Client: What is the target, and where does the binder sit?

Consultant: It is a bacterial response regulator. The binder, a nanobody, covers one helix and a neighboring loop.

Client: The target sequence is MKKILVVEDDPVNQMILMDFLAANGYQTIAAASGPEGIEQFDKTGPDLCLVDVQLPRKNGFELVREIKSRGTSTPVLLMSAVYTDQDQSTRTVQLGTLADGYLTKPFDLVYLLAQVRQLLGEASG

The starting nanobody, numbered sequentially along its chain, is QVQLQESGGGLVQPGGSLRLSCAASGSTSSIAVTGWYRQAPGKQREQVATISPLGRTKYADSVKGRFTISRDNAKNTVYLQMNSLKPEDTAVYYCNAYLLKGLLDTTESWGQGTQVTVSS

The predicted pose of the binder on its target:
């Protein structure tokens, strides 16, 4: 069973994502901050990370950089709120090359599942 | 879309127990998180407990060990068992549901509230 680390500080959003992924056959691990996310990544060795850009004390772009600096091939999928076109193009180009994909909130949970399956190399259904 | 109806409030002595019920009707398959909030006179509304359809729970620190949230999926009902009640628990208790229609962008539905009074 593949493990997914969910790094999300909003407890309602975290609960929704954890339930959805667990219902679709994944083991889920929660973290509510950048530091907790790194701790759980190191402790549990997840098969995929789902990371919110807006986190306390360490933003999600910095978390992706730190995860990738460990020399791991673990896919990282970013989630972000809608930004202006100017903000989105600048940030996406500069920081998005570190992540393996990104989702702009609000996003379709079925689309999230498709992205997760693709990044894990699972057959598309 | 979703209608929430609370019941079970009332007057109780300190140390007593009450069980609140929140019955949901309408588009209940869209409910992603259900919870209880409370508002005491002159205070801001605060989260008490939440529960997901798969049974994940979260509690405010002030009620941990005394309150238990649970659900009956067949009845579309969420319960709050309140034990060892204190005067500080006196408030209007509201049921809340976060609704999800396939997007991670929820809307909320609220009940009308039920009064809980703990007095010596």
């Amino acid at each position: 069973m593949k493990k997914i680390l969910v790094v999300e500080d909003d407890p309602v959003n975290q609960m929704i994502l954890m339930d959805f992924l667990a219902a679709n056959g994944y083991q889920t691990i929660a973290a509510a901050s950048g530091p907790e996310g790194i701790e759980q990544f190191d402790k549990t060795g997840p098969d995929l990370c789902l990371v919110d850009v807006q986190l306390p004390r360490k933003n999600g772009f910095e978390l992706v950089r730190e995860i990738k600096s460990r020399g791991t091939s673990t896919p990282v999928l970013l989630m972000s709120a809608v930004y202006t076109d100017q903000d989105q193009s600048t940030r996406t180009v500069q920081l998005g090359t570190l992540a393996d994909g990104y989702l702009t909130k609000p996003f379709d949970l079925v689309y999230l599942l498709a992205q997760v399956r693709q990044l894990l190399g699972e057959a598309s259904g | 879309q979703v209608q929430l109806q609370e019941s079970g409030g009332g007057l109780v002595q300190p140390g007593g127990s009450l069980r609140l019920s929140c019955a949901a009707s309408g588009s209940t398959s869209s409910i992603a998180v259900t919870g209880w909030y409370r508002q005491a006179p002159g205070k801001q509304r605060e989260q008490v407990a939440t529960i997901s359809p798969l049974g994940r729970t979260k509690y405010a620190d002030s009620v941990k060990g005394r309150f238990t949230i649970s659900r009956d999926n067949a009845k579309n009902t969420v319960y709050l068992q309140m034990n060892s009640l204190k005067p500080e628990d006196t408030a209007v208790y509201y049921c809340n549901a976060y609704l999800l229609k396939g997007l991670l962008d929820t809307t909320e539905s609220w009940g009308q509230g039920t009064q809980v009074t703990v007095s010596s």

How should I read the results?

Consultant: All structures, and all verdicts on whether binding rises, falls or holds, are computed rather than measured. Each mutant is built on the running best and compared with it.

Client: What does Leu100Ile + Gly102Ser + Leu104Asn do in CDR3?

Consultant: It is predicted to destabilize the complex, and no reliable pose emerges. Binder Leu104 lies against the target's Ile16, Leu17 and Phe107, so polar asparagine may suit that greasy patch poorly, though the substitutions cannot be judged separately.

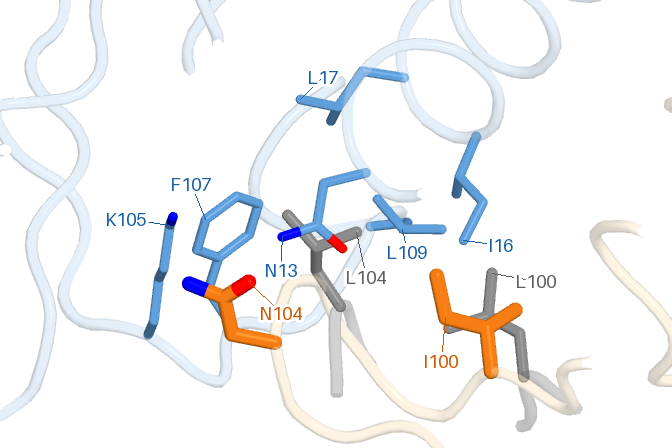
Leu104Asn and Leu100Ile laid onto the earlier pose near target Ile16, Phe107 and Leu109, with old side chains gray, new ones orange and target residues blue. Dashes in these pictures mark polar contacts in a single prediction; the text goes by what most predictions agree on, which may be fewer bonds.

Client: And Thr50Tyr + Ser52Ile + Arg56Val in CDR2?

Consultant: This too is predicted to destabilize the complex, leaving its placement uncertain. Binder Ser52 hydrogen-bonds to target Asp19 and Arg56 forms a salt bridge with it; the nonpolar replacements can do neither.

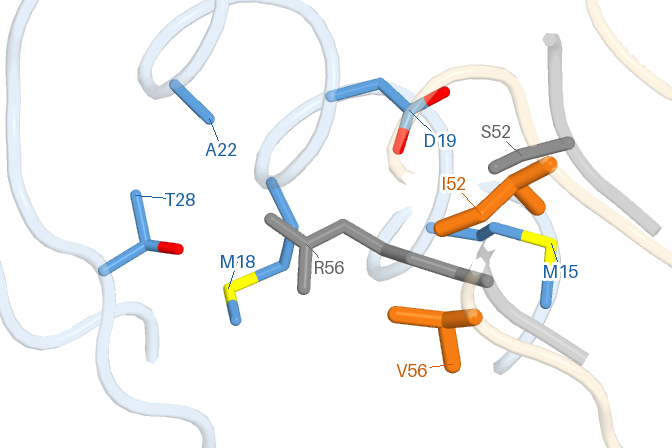
Arg56Val and Ser52Ile laid onto the earlier pose near target Met15 and Asp19.

Client: What about Leu103Ile?

Consultant: Predicted stability is about the same. The isoleucine keeps target Phe107 but loses Asp108, a contact that seems dispensable. Leucine stays.

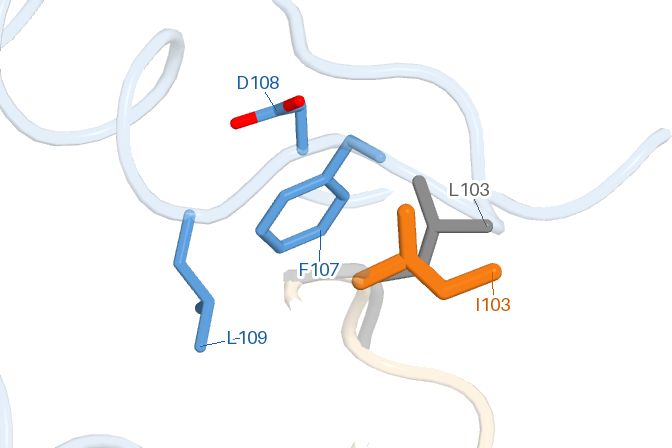
Leu103Ile beside target Phe107 and Asp108.

Client: How does Leu54Ile + Arg56Gln + Asp105Thr fare?

Consultant: Destabilization is predicted, without a dependable pose. Neutral glutamine gives up the salt bridge to target Asp19, but the other substitutions could also be responsible.

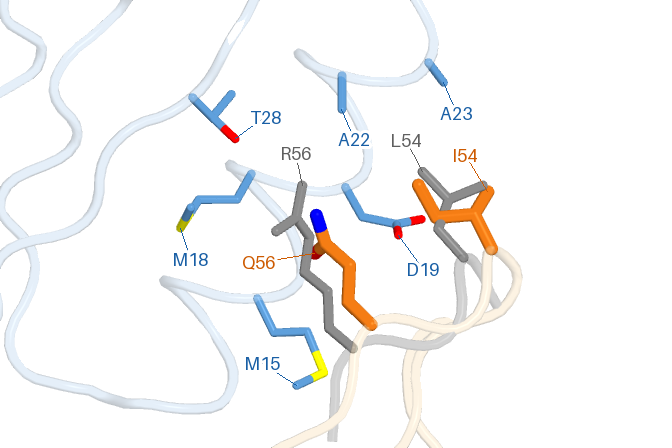
Arg56Gln and Leu54Ile near target Met18, Asp19 and Thr28.

Client: And Lys58Arg?

Consultant: It is predicted to stabilize the complex and becomes the running best. Both side chains rest on target Pro11, so the contacts leave the gain unexplained.

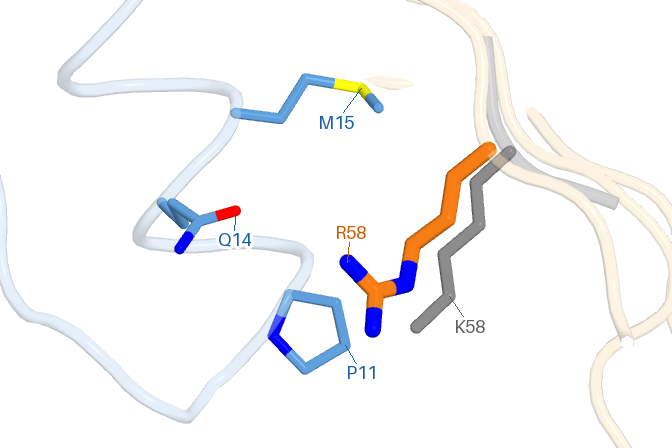
Lys58Arg beside target Pro11 and Met15.

Client: What happens with Thr106Lys?

Consultant: The complex is predicted to be stabilized, so the lysine carries forward. Threonine only grazes target Ile16. The longer, positive lysine forms a salt bridge with target Asp10, lies against Val12 and hydrogen-bonds to Asn13, which plausibly explains the gain.

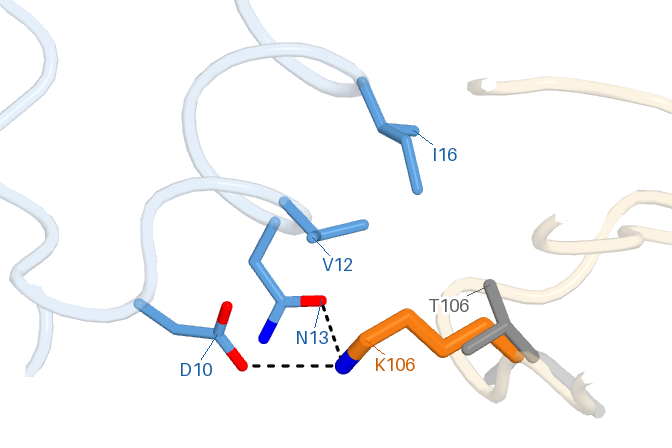
Thr106Lys near target Asp10, Val12 and Asn13.

Client: What about Leu54Asn?

Consultant: That is predicted to destabilize the complex. Asparagine still hydrogen-bonds to target Asp19, but loses leucine's contact with Ala23. Nonpolar cover on this end of the helix may matter.

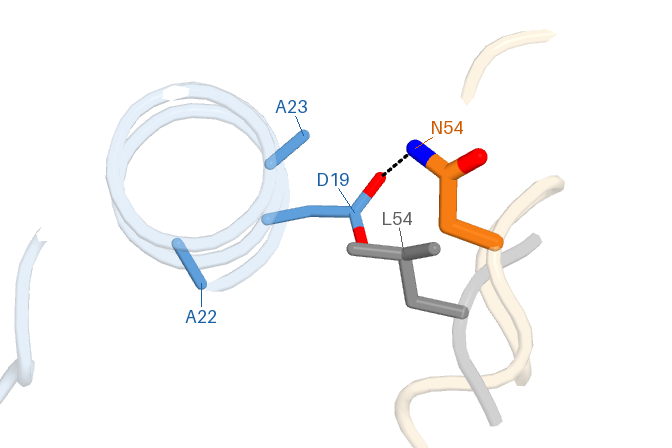
Leu54Asn beside target Asp19 and Ala23.

Client: And Leu104Phe?

Consultant: The prediction is a destabilized complex. The ring reaches target Met79 and Lys105 but leaves Ile16 and Leu17, which binder Leu103 takes over. Backbone hydrogen bonds from binder 104 to target Phe107 and binder Gly102 to target Leu109 disappear, perhaps outweighing the new packing.

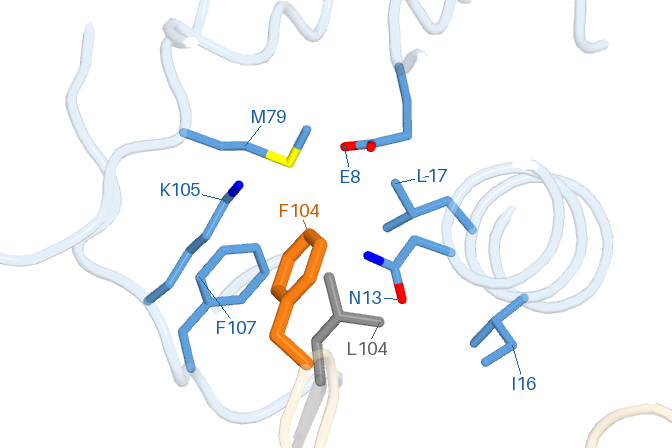
Leu104Phe among target Ile16, Leu17, Met79 and Phe107.

Client: What does Gly102Arg do?

Consultant: It is predicted to destabilize the complex, despite adding a salt bridge to target Asp108 and keeping the backbone bond to Leu109. Binder Leu54 slips off target Ala23, but the contacts offer no clear explanation.

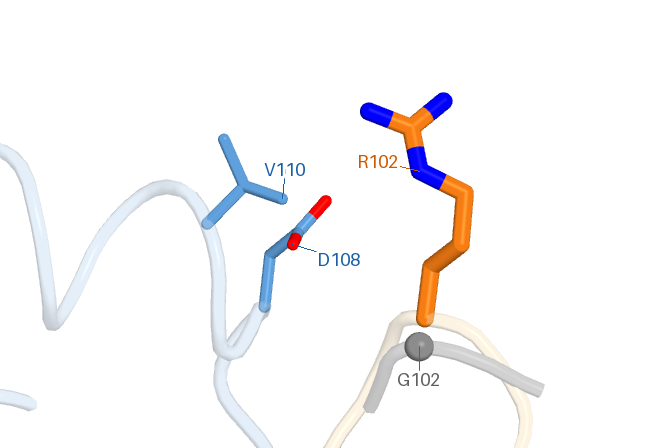
Gly102Arg near target Asp108 and Val110.

Client: And Ser52Thr + Tyr98Leu + Leu103Met?

Consultant: Here a large destabilization is predicted, and the binder finds no convincing position. The originals touch target Met15 and Asp19, Val12, and Phe107 and Asp108, respectively. Disturbing several regions together may be too much, even with fairly mild substitutions.

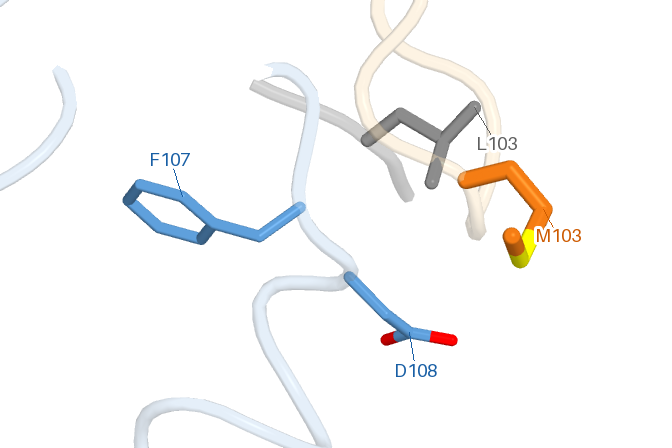
Leu103Met beside target Phe107 and Asp108.

Client: What about Thr50Arg + Pro53Val + Arg58Lys?

Consultant: This mutant is predicted to stabilize the complex and becomes the running best. Binder Arg50 spans target Val12 and Met15, where threonine reaches only Met15. Val53 makes a backbone hydrogen bond to target Asp19, plausibly through the amide hydrogen that proline lacks. Lys58 merely brushes target Pro11 and Met15. No substitution can take sole credit.

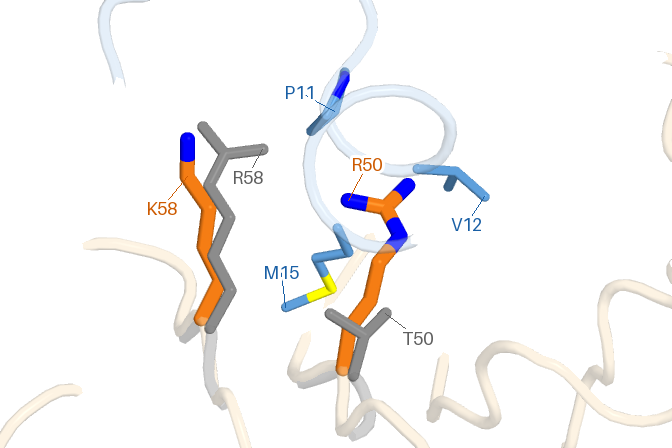
Thr50Arg and Arg58Lys near target Pro11, Val12 and Met15.

Client: How does Arg56Tyr + Lys58Asn + Lys106Thr fare?

Consultant: Stabilization is predicted, and all three carry forward. Binder Tyr56 lies on target Met18 and Asp19 and still hydrogen-bonds to Thr28, while Asn58 stays peripheral. The salt bridges to target Asp19 and Asp10 are both lost, so neither seems essential. Packing may compensate: binder Ser52, Leu54 and Leu103 gain target Met15, Ala22 and Phe107, respectively.

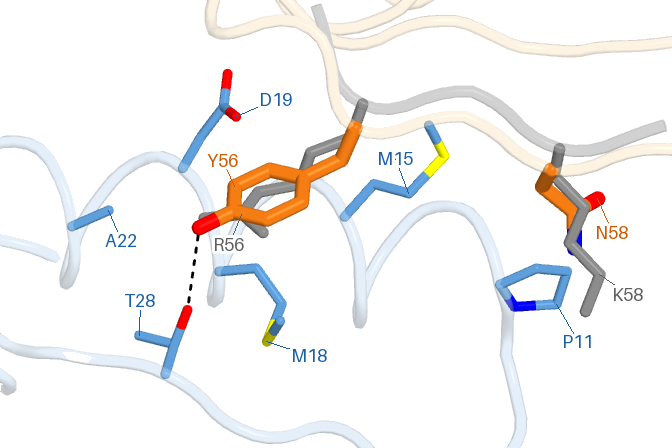
Arg56Tyr and Lys58Asn near target Pro11, Met18, Asp19 and Thr28.

Client: And Val33Phe + Asn58Gly + Tyr98Ser?

Consultant: It is predicted to destabilize the complex severely, with no trustworthy pose. Binder Val33, in CDR1, and Tyr98 both cover target Val12. Phenylalanine may crowd the helix while serine leaves a gap, but their effects are not isolated.

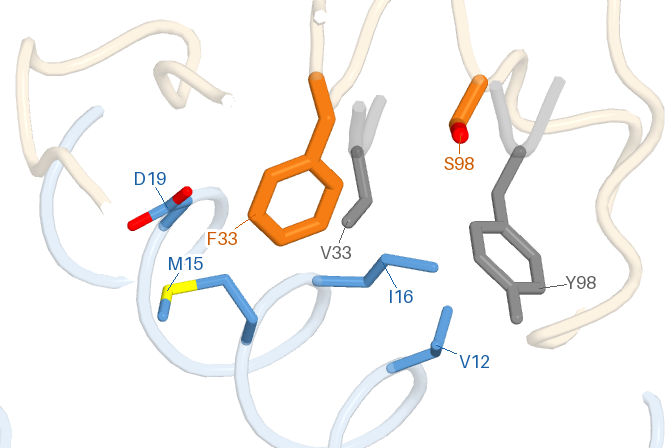
Val33Phe and Tyr98Ser near target Val12, Met15 and Ile16.

Client: What about Tyr56Arg + Gly102Arg + Leu104Phe?

Consultant: Together they are predicted to stabilize the complex, giving a new running best. Binder Arg56 regains its salt bridge with target Asp19. Arg102 trades the backbone bond to target Leu109 for packing along Pro106, Phe107 and Asp108. Phe104 settles among target Glu8, Asn13, Leu17, Met79, Lys105 and Phe107, and binder Leu103 takes over the backbone bond to Phe107.

Client: Aren't two of those predicted to destabilize on their own?

Consultant: Yes, in an earlier background. CDR3 may need both to shift its grip, but Arg56 and the intervening substitutions could also contribute.

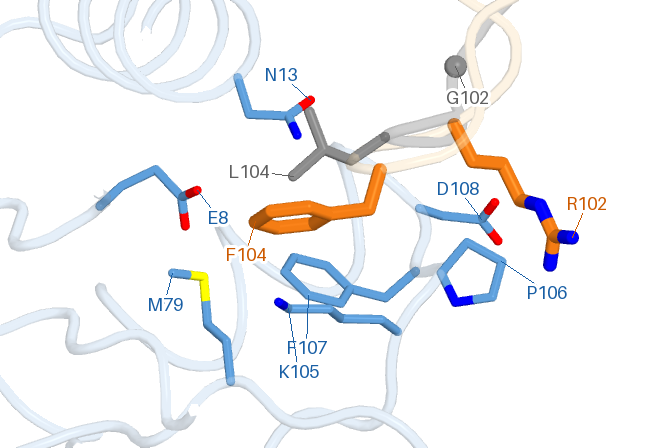
Leu104Phe and Gly102Arg near target Met79, Pro106, Phe107 and Asp108.

Client: And Tyr98Trp?

Consultant: Stability is predicted to be essentially unchanged. Either ring covers target Val12, and the extra bulk finds no new partner. Tyrosine stays.

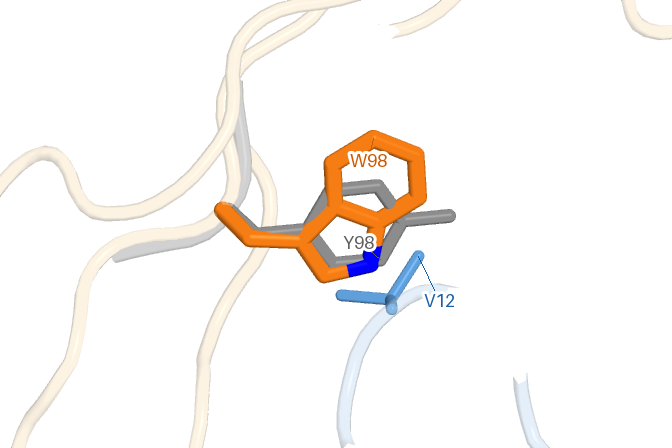
Tyr98Trp beside target Val12.

Client: What does Phe104Tyr do?

Consultant: It is predicted neither to stabilize nor to destabilize the complex appreciably. Tyrosine adds a hydrogen bond to target Glu8 and touches Pro106, but the cost of taking its hydroxyl out of water may cancel any benefit. Phenylalanine stays.

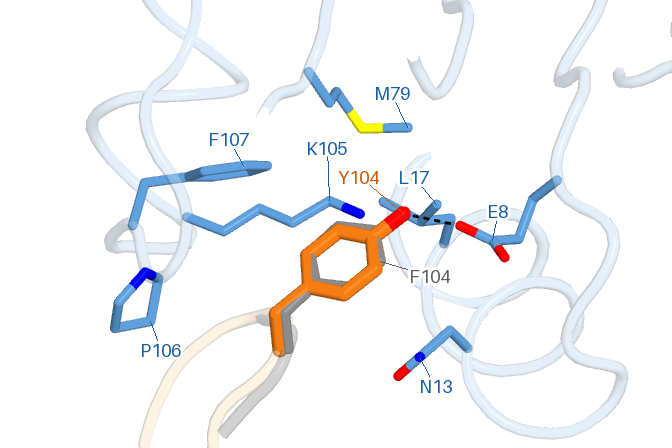
Phe104Tyr near target Glu8, Met79 and Pro106.

Client: Which design is best overall?

Consultant: The one carrying Thr50Arg + Pro53Val + Lys58Asn + Gly102Arg + Leu104Phe. It is predicted to form a far more stable complex than the start, with a confidently modelled interface. Its sequence is QVQLQESGGGLVQPGGSLRLSCAASGSTSSIAVTGWYRQAPGKQREQVARISVLGRTNYADSVKGRFTISRDNAKNTVYLQMNSLKPEDTAVYYCNAYLLKRLFDTTESWGQGTQVTVSS

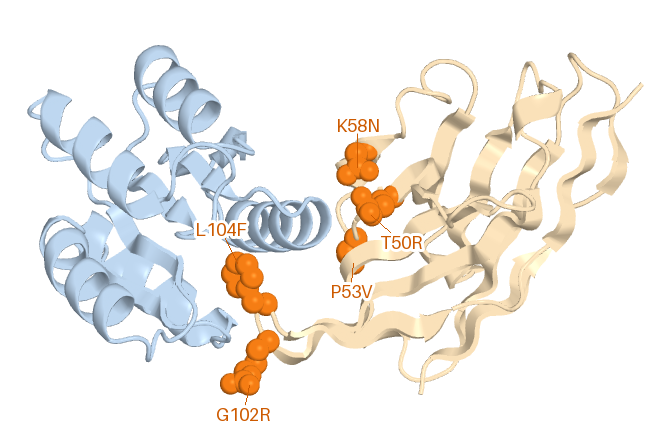
The final complex, with the target pale blue, the binder pale orange and side chains that differ from the start as orange spheres.

Client: So what does this target want from a binder?

Consultant: The predictions favor nonpolar cover over target Val12, Met15 and Ile16, supplied by a compact Val33, an aromatic ring at binder 98 and the long side chain of Arg50. Around target Asp19, they favor hydrogen bonds from binder Ser52 and the backbone of 53 and 54, with leucine at 54 covering target Ala23. Binder 56 suits arginine or tyrosine, both able to pack on target Met18 and hydrogen-bond to Thr28.

In CDR3, they favor leucine or isoleucine at 103, a backbone bond to target Phe107, and a large hydrophobic side chain at 104, with an aromatic ring there favored only in the design that also has Arg102.

They argue against asparagine at 54, combinations that strip the polar partners of target Asp19 or shrink Tyr98, and assuming that an extra salt bridge or hydrogen bond will strengthen predicted binding.